The target is the protein component of bacterial ribonuclease P, the enzyme that trims the 5′ leader from precursor tRNAs. The site comprises a helical stretch, a loop and the strand that follows it.

Target sequence: MNPRSLTRQKDFQKVYLEGRKLVTRTFVLHLLPAPDDAKAVVASKKVGGAVQRNRAKRLLRHMLQAVFFPGSEATVKKTAWFVDGAGTRSLEDGEAATGLWVVAVGRRPILERNIHDVIADARAALARLDEPDRVEPDRVEPDRTEPDAGRPQQPEGH

Starting minibinder, 83 residues: MSEEERERRGKRRLLREMERTLKVVERLEREARDPEIKDLFRRMRIALKREMRLVRSNGVTYRRGKAFLESLQHYARELRAIM

Predicted structure:
Amino acid sequence: MNPRSLTRQKDFQKVYLEGRKLVTRTFVLHLLPAPDDAKAVVASKKVGGAVQRNRAKRLLRHMLQAVFFPGSEATVKKTAWFVDGAGTRSLEDGEAATGLWVVAVGRRPILERNIHDVIADARAALARLDEPDRVEPDRVEPDRTEPDAGRPQQPEGH
Amino acid sequence: MSEEERERRGKRRLLREMERTLKVVERLEREARDPEIKDLFRRMRIALKREMRLVRSNGVTYRRGKAFLESLQHYARELRAIM
């Protein structure tokens, strides 16, 4: 299953404001239970130039595919969030909570990591999922709502 | 037919579906071998029973109770597929 790209500014703002935030050394994840699956990867100029940002995005996409879409790990975690009720507060009355919106924001240290390290960071963060996010950092991401915030994916060639 | 009557009829149908689903969840809980998956089915069973009580007591609307059940059925199918 390939999730759609999250593209609307309103949806990014919702994820940043209402979702759970998980911070690792190499990236930040924002997770919001939703009616469908959607994703975005973000790498700002803080990560580096275009080559560095593209590498960060590739690592983040691979990590999302390995950990969240489509993964047995994601199924287990989404089910746990559903039964706990913690992630459904932002859904419209009457909407089913069968999906997940994930925004992954790269941090500069990701450039020094391989994909196995990045996947391990994500798994460690999920194991510690017990803290709600604070207020969104200053002006983070409102100006990065381009249709390709989740970067169009190459067809999965395999 | 009044809105209240429609709501009551919907909730009765919903409760029957919830009872059928509860039996399925209870069976999957017994069949699951992975302790983590088994625990999730147990928690789903408990959550479904709580939601059924809320539906019976008018603590939730038909629409909200139906959405809960659809979500639970979805996750039960997903968990079954990875048992």

Helices 2 and 3 of the binder lie against the target's helical residues between Ser72 and Asp84. Helix 3 also meets the target loop, Asp93 to Ala97, and the strand residue Thr98. Every structure and effect described here comes from computational prediction, and none from measurement.

## Step 1: Met44Ser

If Met44Ser is tested, it is predicted to come out far behind the running best, at this point the starting design. Met44, on binder helix 2, rests against target Thr79 and Val83, whereas the variant has no reliable bound arrangement. Serine is probably too short and polar to cover that patch, and methionine stays.

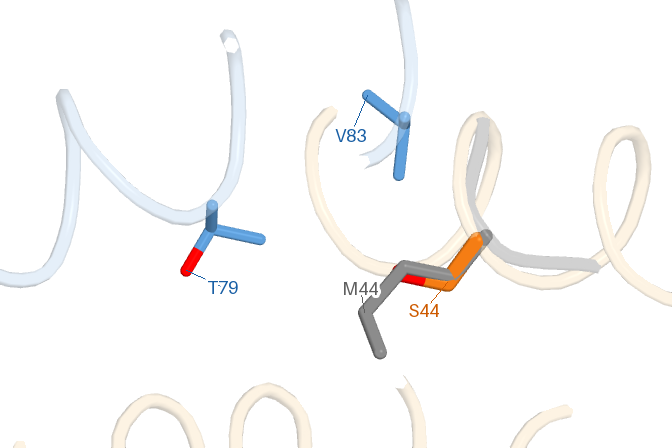
Met44Ser laid onto the earlier pose, with the old side chain gray, the new one orange, and target Thr79 and Val83 blue. Here and below, any dashes link polar atoms that lie close in one sampled model; only those that persist from model to model count as bonds in the text.

## Step 2: Ser71Ile

From what the model says, Ser71Ile likely diminishes binding greatly. Ser71, on binder helix 3, touches target Phe82 and hydrogen bonds to the backbone of target Ala97. With isoleucine, the binder cannot be placed with confidence. A branched, bulkier side chain may not fit between the target's helix and loop.

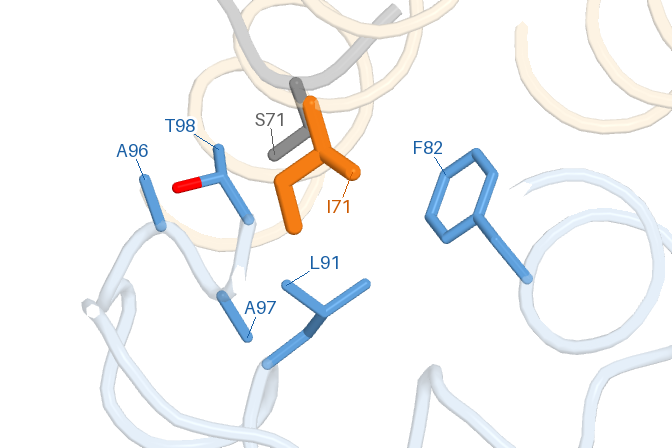
Ser71Ile among target Phe82, Ala96, Ala97 and Thr98.

## Step 3: Arg63Leu, Ser71Asp and Leu72Tyr

Arg63Leu, Ser71Asp and Leu72Tyr in helix 3 are predicted to make a much poorer binder than the running best. Originally, binder Arg63 and Ser71 hydrogen bond to the target backbone at Asp93 and Ala97, while binder Leu72 meets target Phe82. No dependable complex emerges afterwards. A lost bond, a buried charge or crowding by tyrosine could each be responsible.

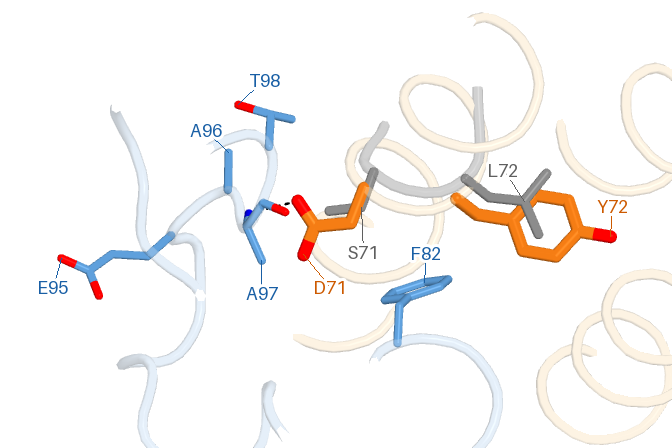
Ser71Asp and Leu72Tyr near target Phe82 and Glu95 to Thr98.

## Step 4: Ser71Ala and Tyr75His

Should Ser71Ala and Tyr75His be adopted, the target is expected to be held about equally tightly. Binder Ala71 gives up serine's hydrogen bond but nestles against target Phe82, Ala96 and Ala97, suggesting that small size matters more here than the hydroxyl. Binder His75 keeps tyrosine's bond to the target Ala97 backbone and most of its packing, although binder Leu79 loses touch with target Thr79. The pair is not carried forward.

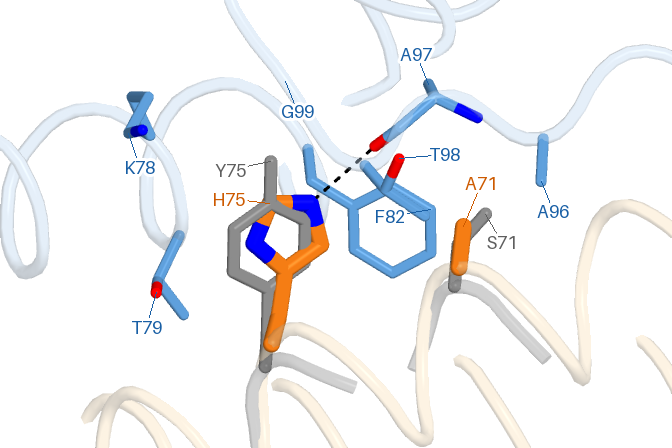
Ser71Ala and Tyr75His with target Lys78, Thr79, Phe82 and Ala97.

## Step 5: Glu36Trp, Leu72Trp and Tyr75Thr

Applied to the running best, Glu36Trp, Leu72Trp and Tyr75Thr strongly disfavor predicted binding. Binder Glu36 and Leu72 contact target Val76 and Phe82 respectively, and binder Tyr75 spans the target's helix, loop and strand. The variant's placement is uncertain. Two tryptophans may crowd the interface while threonine leaves a gap, but these effects cannot be separated.

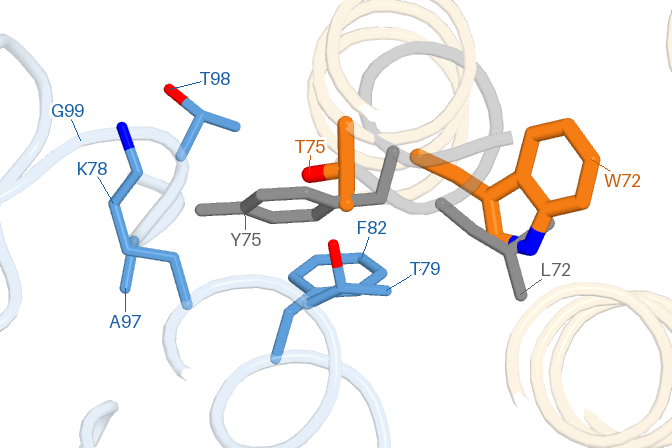
Leu72Trp and Tyr75Thr beside target Lys78, Thr79, Phe82 and Thr98.

## Step 6: Arg64Asn

Taken alone, the Arg64Asn variant may well bind the target more tightly than the running best, according to the prediction. Arg64, on binder helix 3, only grazes target Asp93. Asparagine hydrogen bonds to both that residue and the backbone of target Gly94. A short amide apparently matches the loop better than a long, flexible cation, despite the nearby negative charge. This variant becomes the running best.

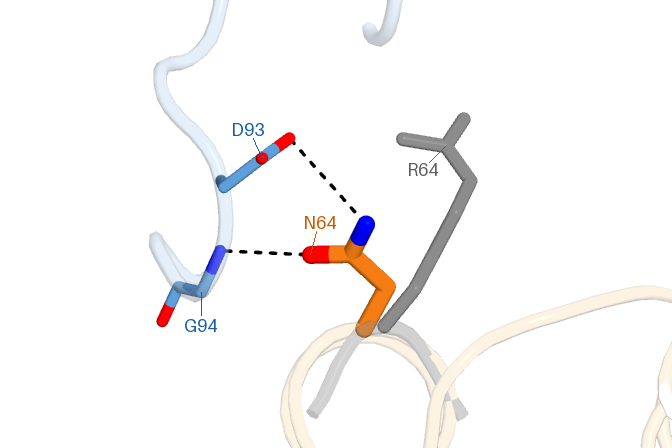
Arg64Asn next to target Asp93 and Gly94.

## Step 7: His74Lys

If His74Lys is tested, it is expected to fall far behind the running best. On binder helix 3, histidine and lysine both lie against target Thr98 and hydrogen bond to its backbone. The contacts therefore do not explain the loss, and histidine is retained.

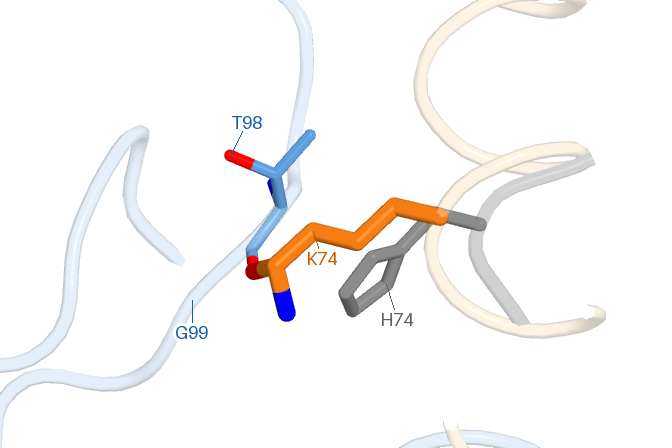
His74Lys beside target Thr98 and Gly99.

## Step 8: His74Lys and Tyr75His

By the model's account, pairing His74Lys with Tyr75His likely diminishes binding. Both positions keep their packing and their bonds to the target backbone, at Thr98 and Ala97 respectively, while binder Leu79 again parts from target Thr79. The loss is smaller than with His74Lys alone, so binder His75 may partly compensate, though the contacts do not show how.

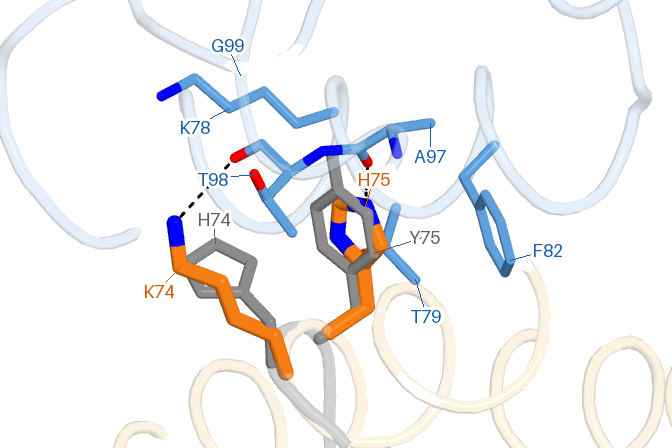
His74Lys and Tyr75His with target Lys78, Thr79, Phe82, Ala97 and Thr98.

## Step 9: Glu36Lys, Leu40Pro and Leu79Arg

With Glu36Lys, Leu40Pro and Leu79Arg, the design is modelled as a far poorer binder than the running best. All three original residues face the target helix, where binder Leu40 covers target Val76, Thr79 and Ala80. No trustworthy arrangement is found for the variant. Proline may distort helix 2, and arginine may bring an unwelcome charge against target Thr79, but neither effect is isolated.

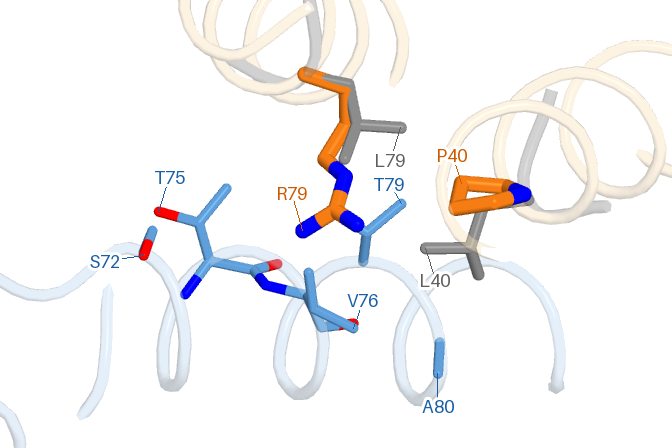
Leu40Pro and Leu79Arg laid onto the earlier pose, near target Thr75, Val76, Thr79 and Ala80.

## Step 10: Glu36Asp

Should Glu36Asp be adopted, the predicted hold on the target stays about the same. Glu36, on binder helix 2, leans on target Val76. Aspartate keeps the charge but is one methylene shorter and makes no lasting contact. That packing thus seems dispensable, although the running best keeps glutamate.

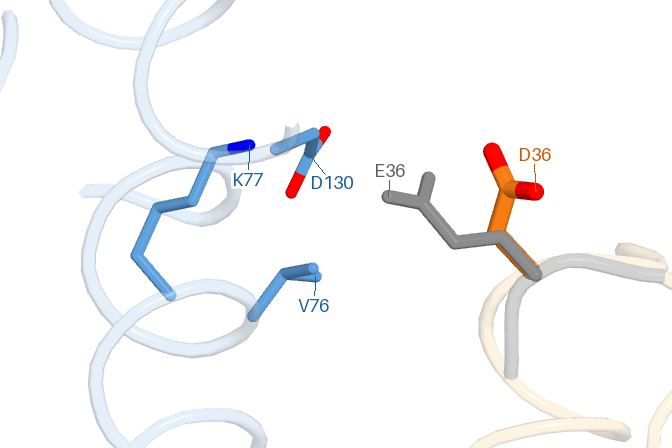
Glu36Asp with target Val76, Lys77 and Asp130.

## Step 11: Ser71His

Introduced into the running best, Ser71His is computed to disfavor binding heavily. Histidine contacts target Phe82 and Thr98 but lacks serine's bond to target Ala97. The binder shifts, and its Arg63 and Asn64 lose their hydrogen bonds to the target loop. As with isoleucine, the likely cause is too much bulk in a confined space.

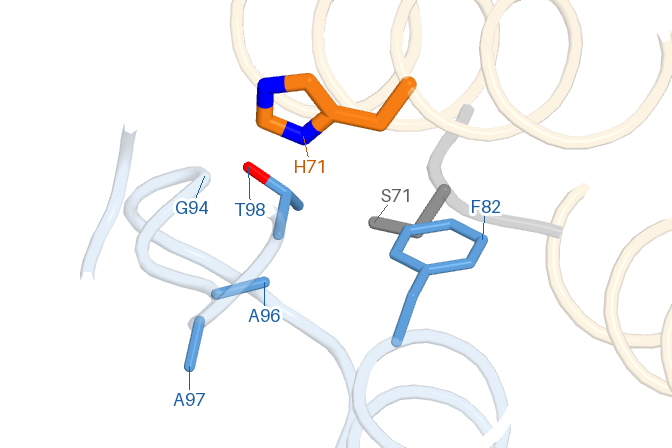
Ser71His among target Phe82, Gly94, Ala97 and Thr98.

## Step 12: Arg63Lys and Leu72Thr

As modelled, the variant with Arg63Lys and Leu72Thr may well bind more tightly than the running best. Binder Lys63 lies along target Asp93 and Gly94 without arginine's backbone hydrogen bond, and the smaller binder Thr72 still reaches target Phe82. Binder Met44 loses contact with target Thr79, and binder Asn64 loses its bond to target Asp93. These contacts offer no clear reason for the gain. Both changes are carried forward, with neither credited alone.

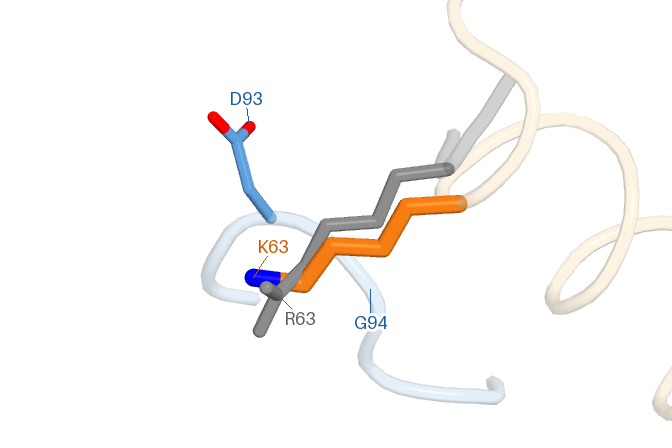
Arg63Lys beside target Asp93 and Gly94.

## Step 13: Ala67Ser and Tyr75Lys

If Ala67Ser and Tyr75Lys are tested, they are predicted to trail the running best. Ser67, on binder helix 3, adds a hydrogen bond to the target Gly94 backbone. Binder Lys75 keeps the bond to target Ala97 but loses tyrosine's packing against target Lys78, Ala97 and Thr98, and binder Met44 leaves target Val83. Losing the flat ring plausibly costs more than the new bond returns.

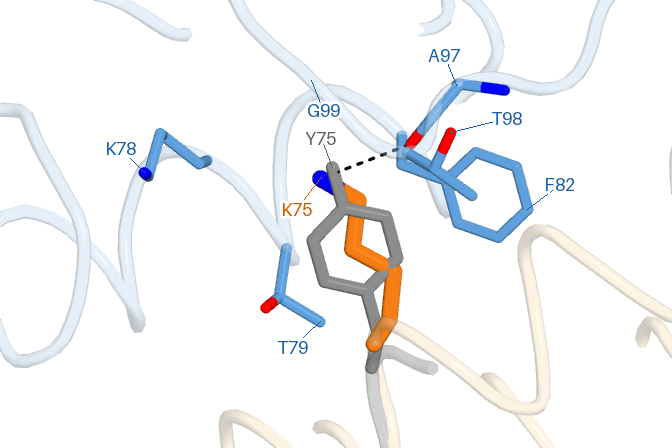
Tyr75Lys with target Lys78, Thr79, Phe82, Ala97 and Thr98.

## Step 14: Glu36Lys and Asn64Asp

The model indicates that Glu36Lys with Asn64Asp likely diminishes binding sharply. Binder Lys36 loses the contact with target Val76, while binder Asp64 preserves the bond to the target Gly94 backbone. Since Glu36Asp sheds the same contact harmlessly, charge is a likelier cause. Binder Asp64 may repel target Asp93, though the charge reversal at binder position 36 could also contribute.

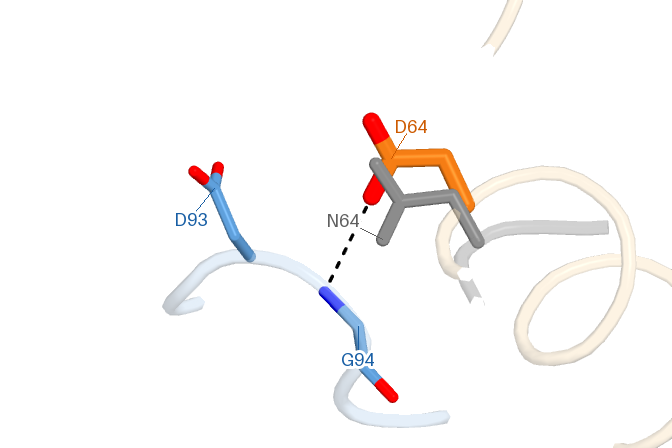
Asn64Asp next to target Asp93 and Gly94.

## Step 15: Arg50Lys, Tyr75His and Ile82Leu

Arg50Lys, Tyr75His and Ile82Leu are predicted to give a better binder than the running best. Position 50, on binder helix 2, has no persistent target contact before or after. Binder Leu82, like isoleucine, meets target Ser72 and Thr75. Binder His75 no longer packs against target Ala97 and Thr98, but still covers target Lys78, Thr79 and Phe82 and keeps its backbone bond. The contacts do not reveal which change helps, and all three enter the running best.

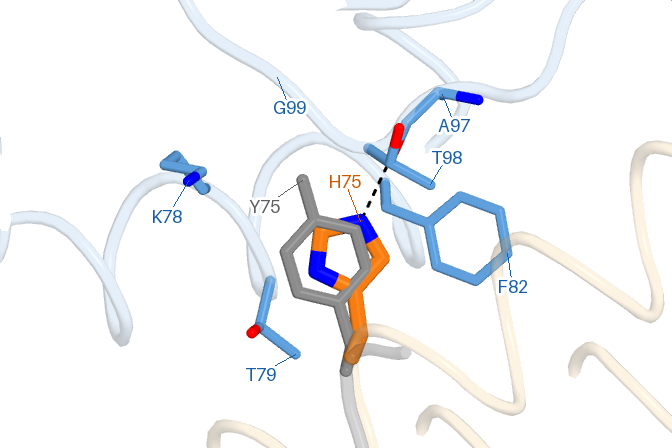
Tyr75His among target Lys78, Thr79, Phe82 and Ala97.

## Step 16: Met44Phe and Ser71Gly

Should Met44Phe and Ser71Gly be adopted, the target is expected to be held more weakly. Binder Phe44 reaches target Thr79 and Phe82 as well as Val83, but binder Leu40 and Arg43 lose their packing against target Val76 and Val83 respectively. Binder Gly71 only brushes the target and loses the bond to target Ala97. The ring may displace its neighbours, or glycine may leave a cavity and loosen helix 3. Neither change is kept.

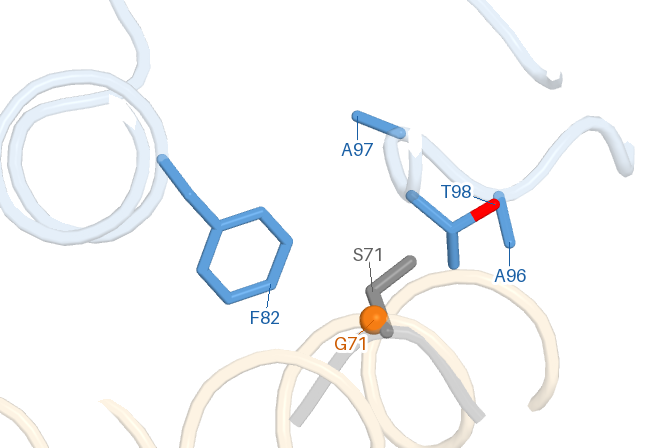
Ser71Gly near target Phe82, Ala96, Ala97 and Thr98.

## The resulting design

The best design overall comes from step 15 and carries Arg50Lys, Arg63Lys, Arg64Asn, Leu72Thr, Tyr75His and Ile82Leu. It is predicted to bind far better than the starting design, with a confidently modelled interface.

Final sequence: MSEEERERRGKRRLLREMERTLKVVERLEREARDPEIKDLFRRMRIALKKEMRLVRSNGVTYKNGKAFLESTQHHARELRALM

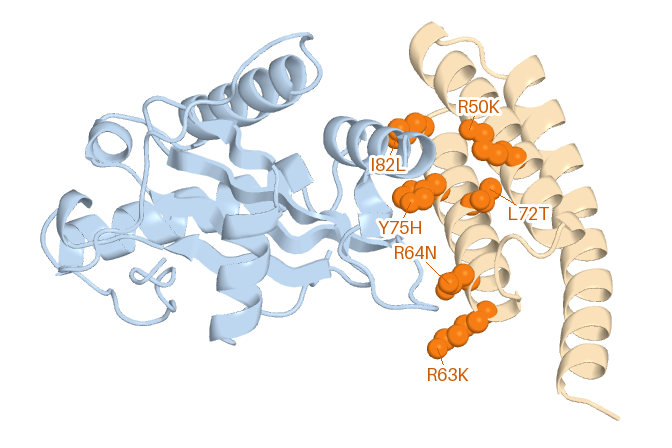
The final complex, with the target pale blue, the binder pale orange and side chains that differ from the start as orange spheres.

Against the target helix, the predictions favor largely nonpolar cover from binder Leu40, Met44, Phe68, Leu79 and Leu82, alongside a salt bridge from binder Arg43 to target Asp84. Around target Phe82, they favor a small side chain at binder position 71, serine or perhaps alanine, and a modest one at 72, threonine or leucine. Binder position 75 is best served by a ring, histidine or tyrosine, that both packs and bonds to the target Ala97 backbone. Along the loop and strand, the preferred binder residues are a neutral Asn64 and His74, with Lys63 favored in combination with Thr72.

The predictions argue most directly against bulk at binder position 71, serine at 44 and lysine at 74. Less certainly, because these appear only in combinations, they also discourage proline at 40, aspartate at 64, aspartate or glycine at 71, large aromatics at 72 and loss of the ring at 75.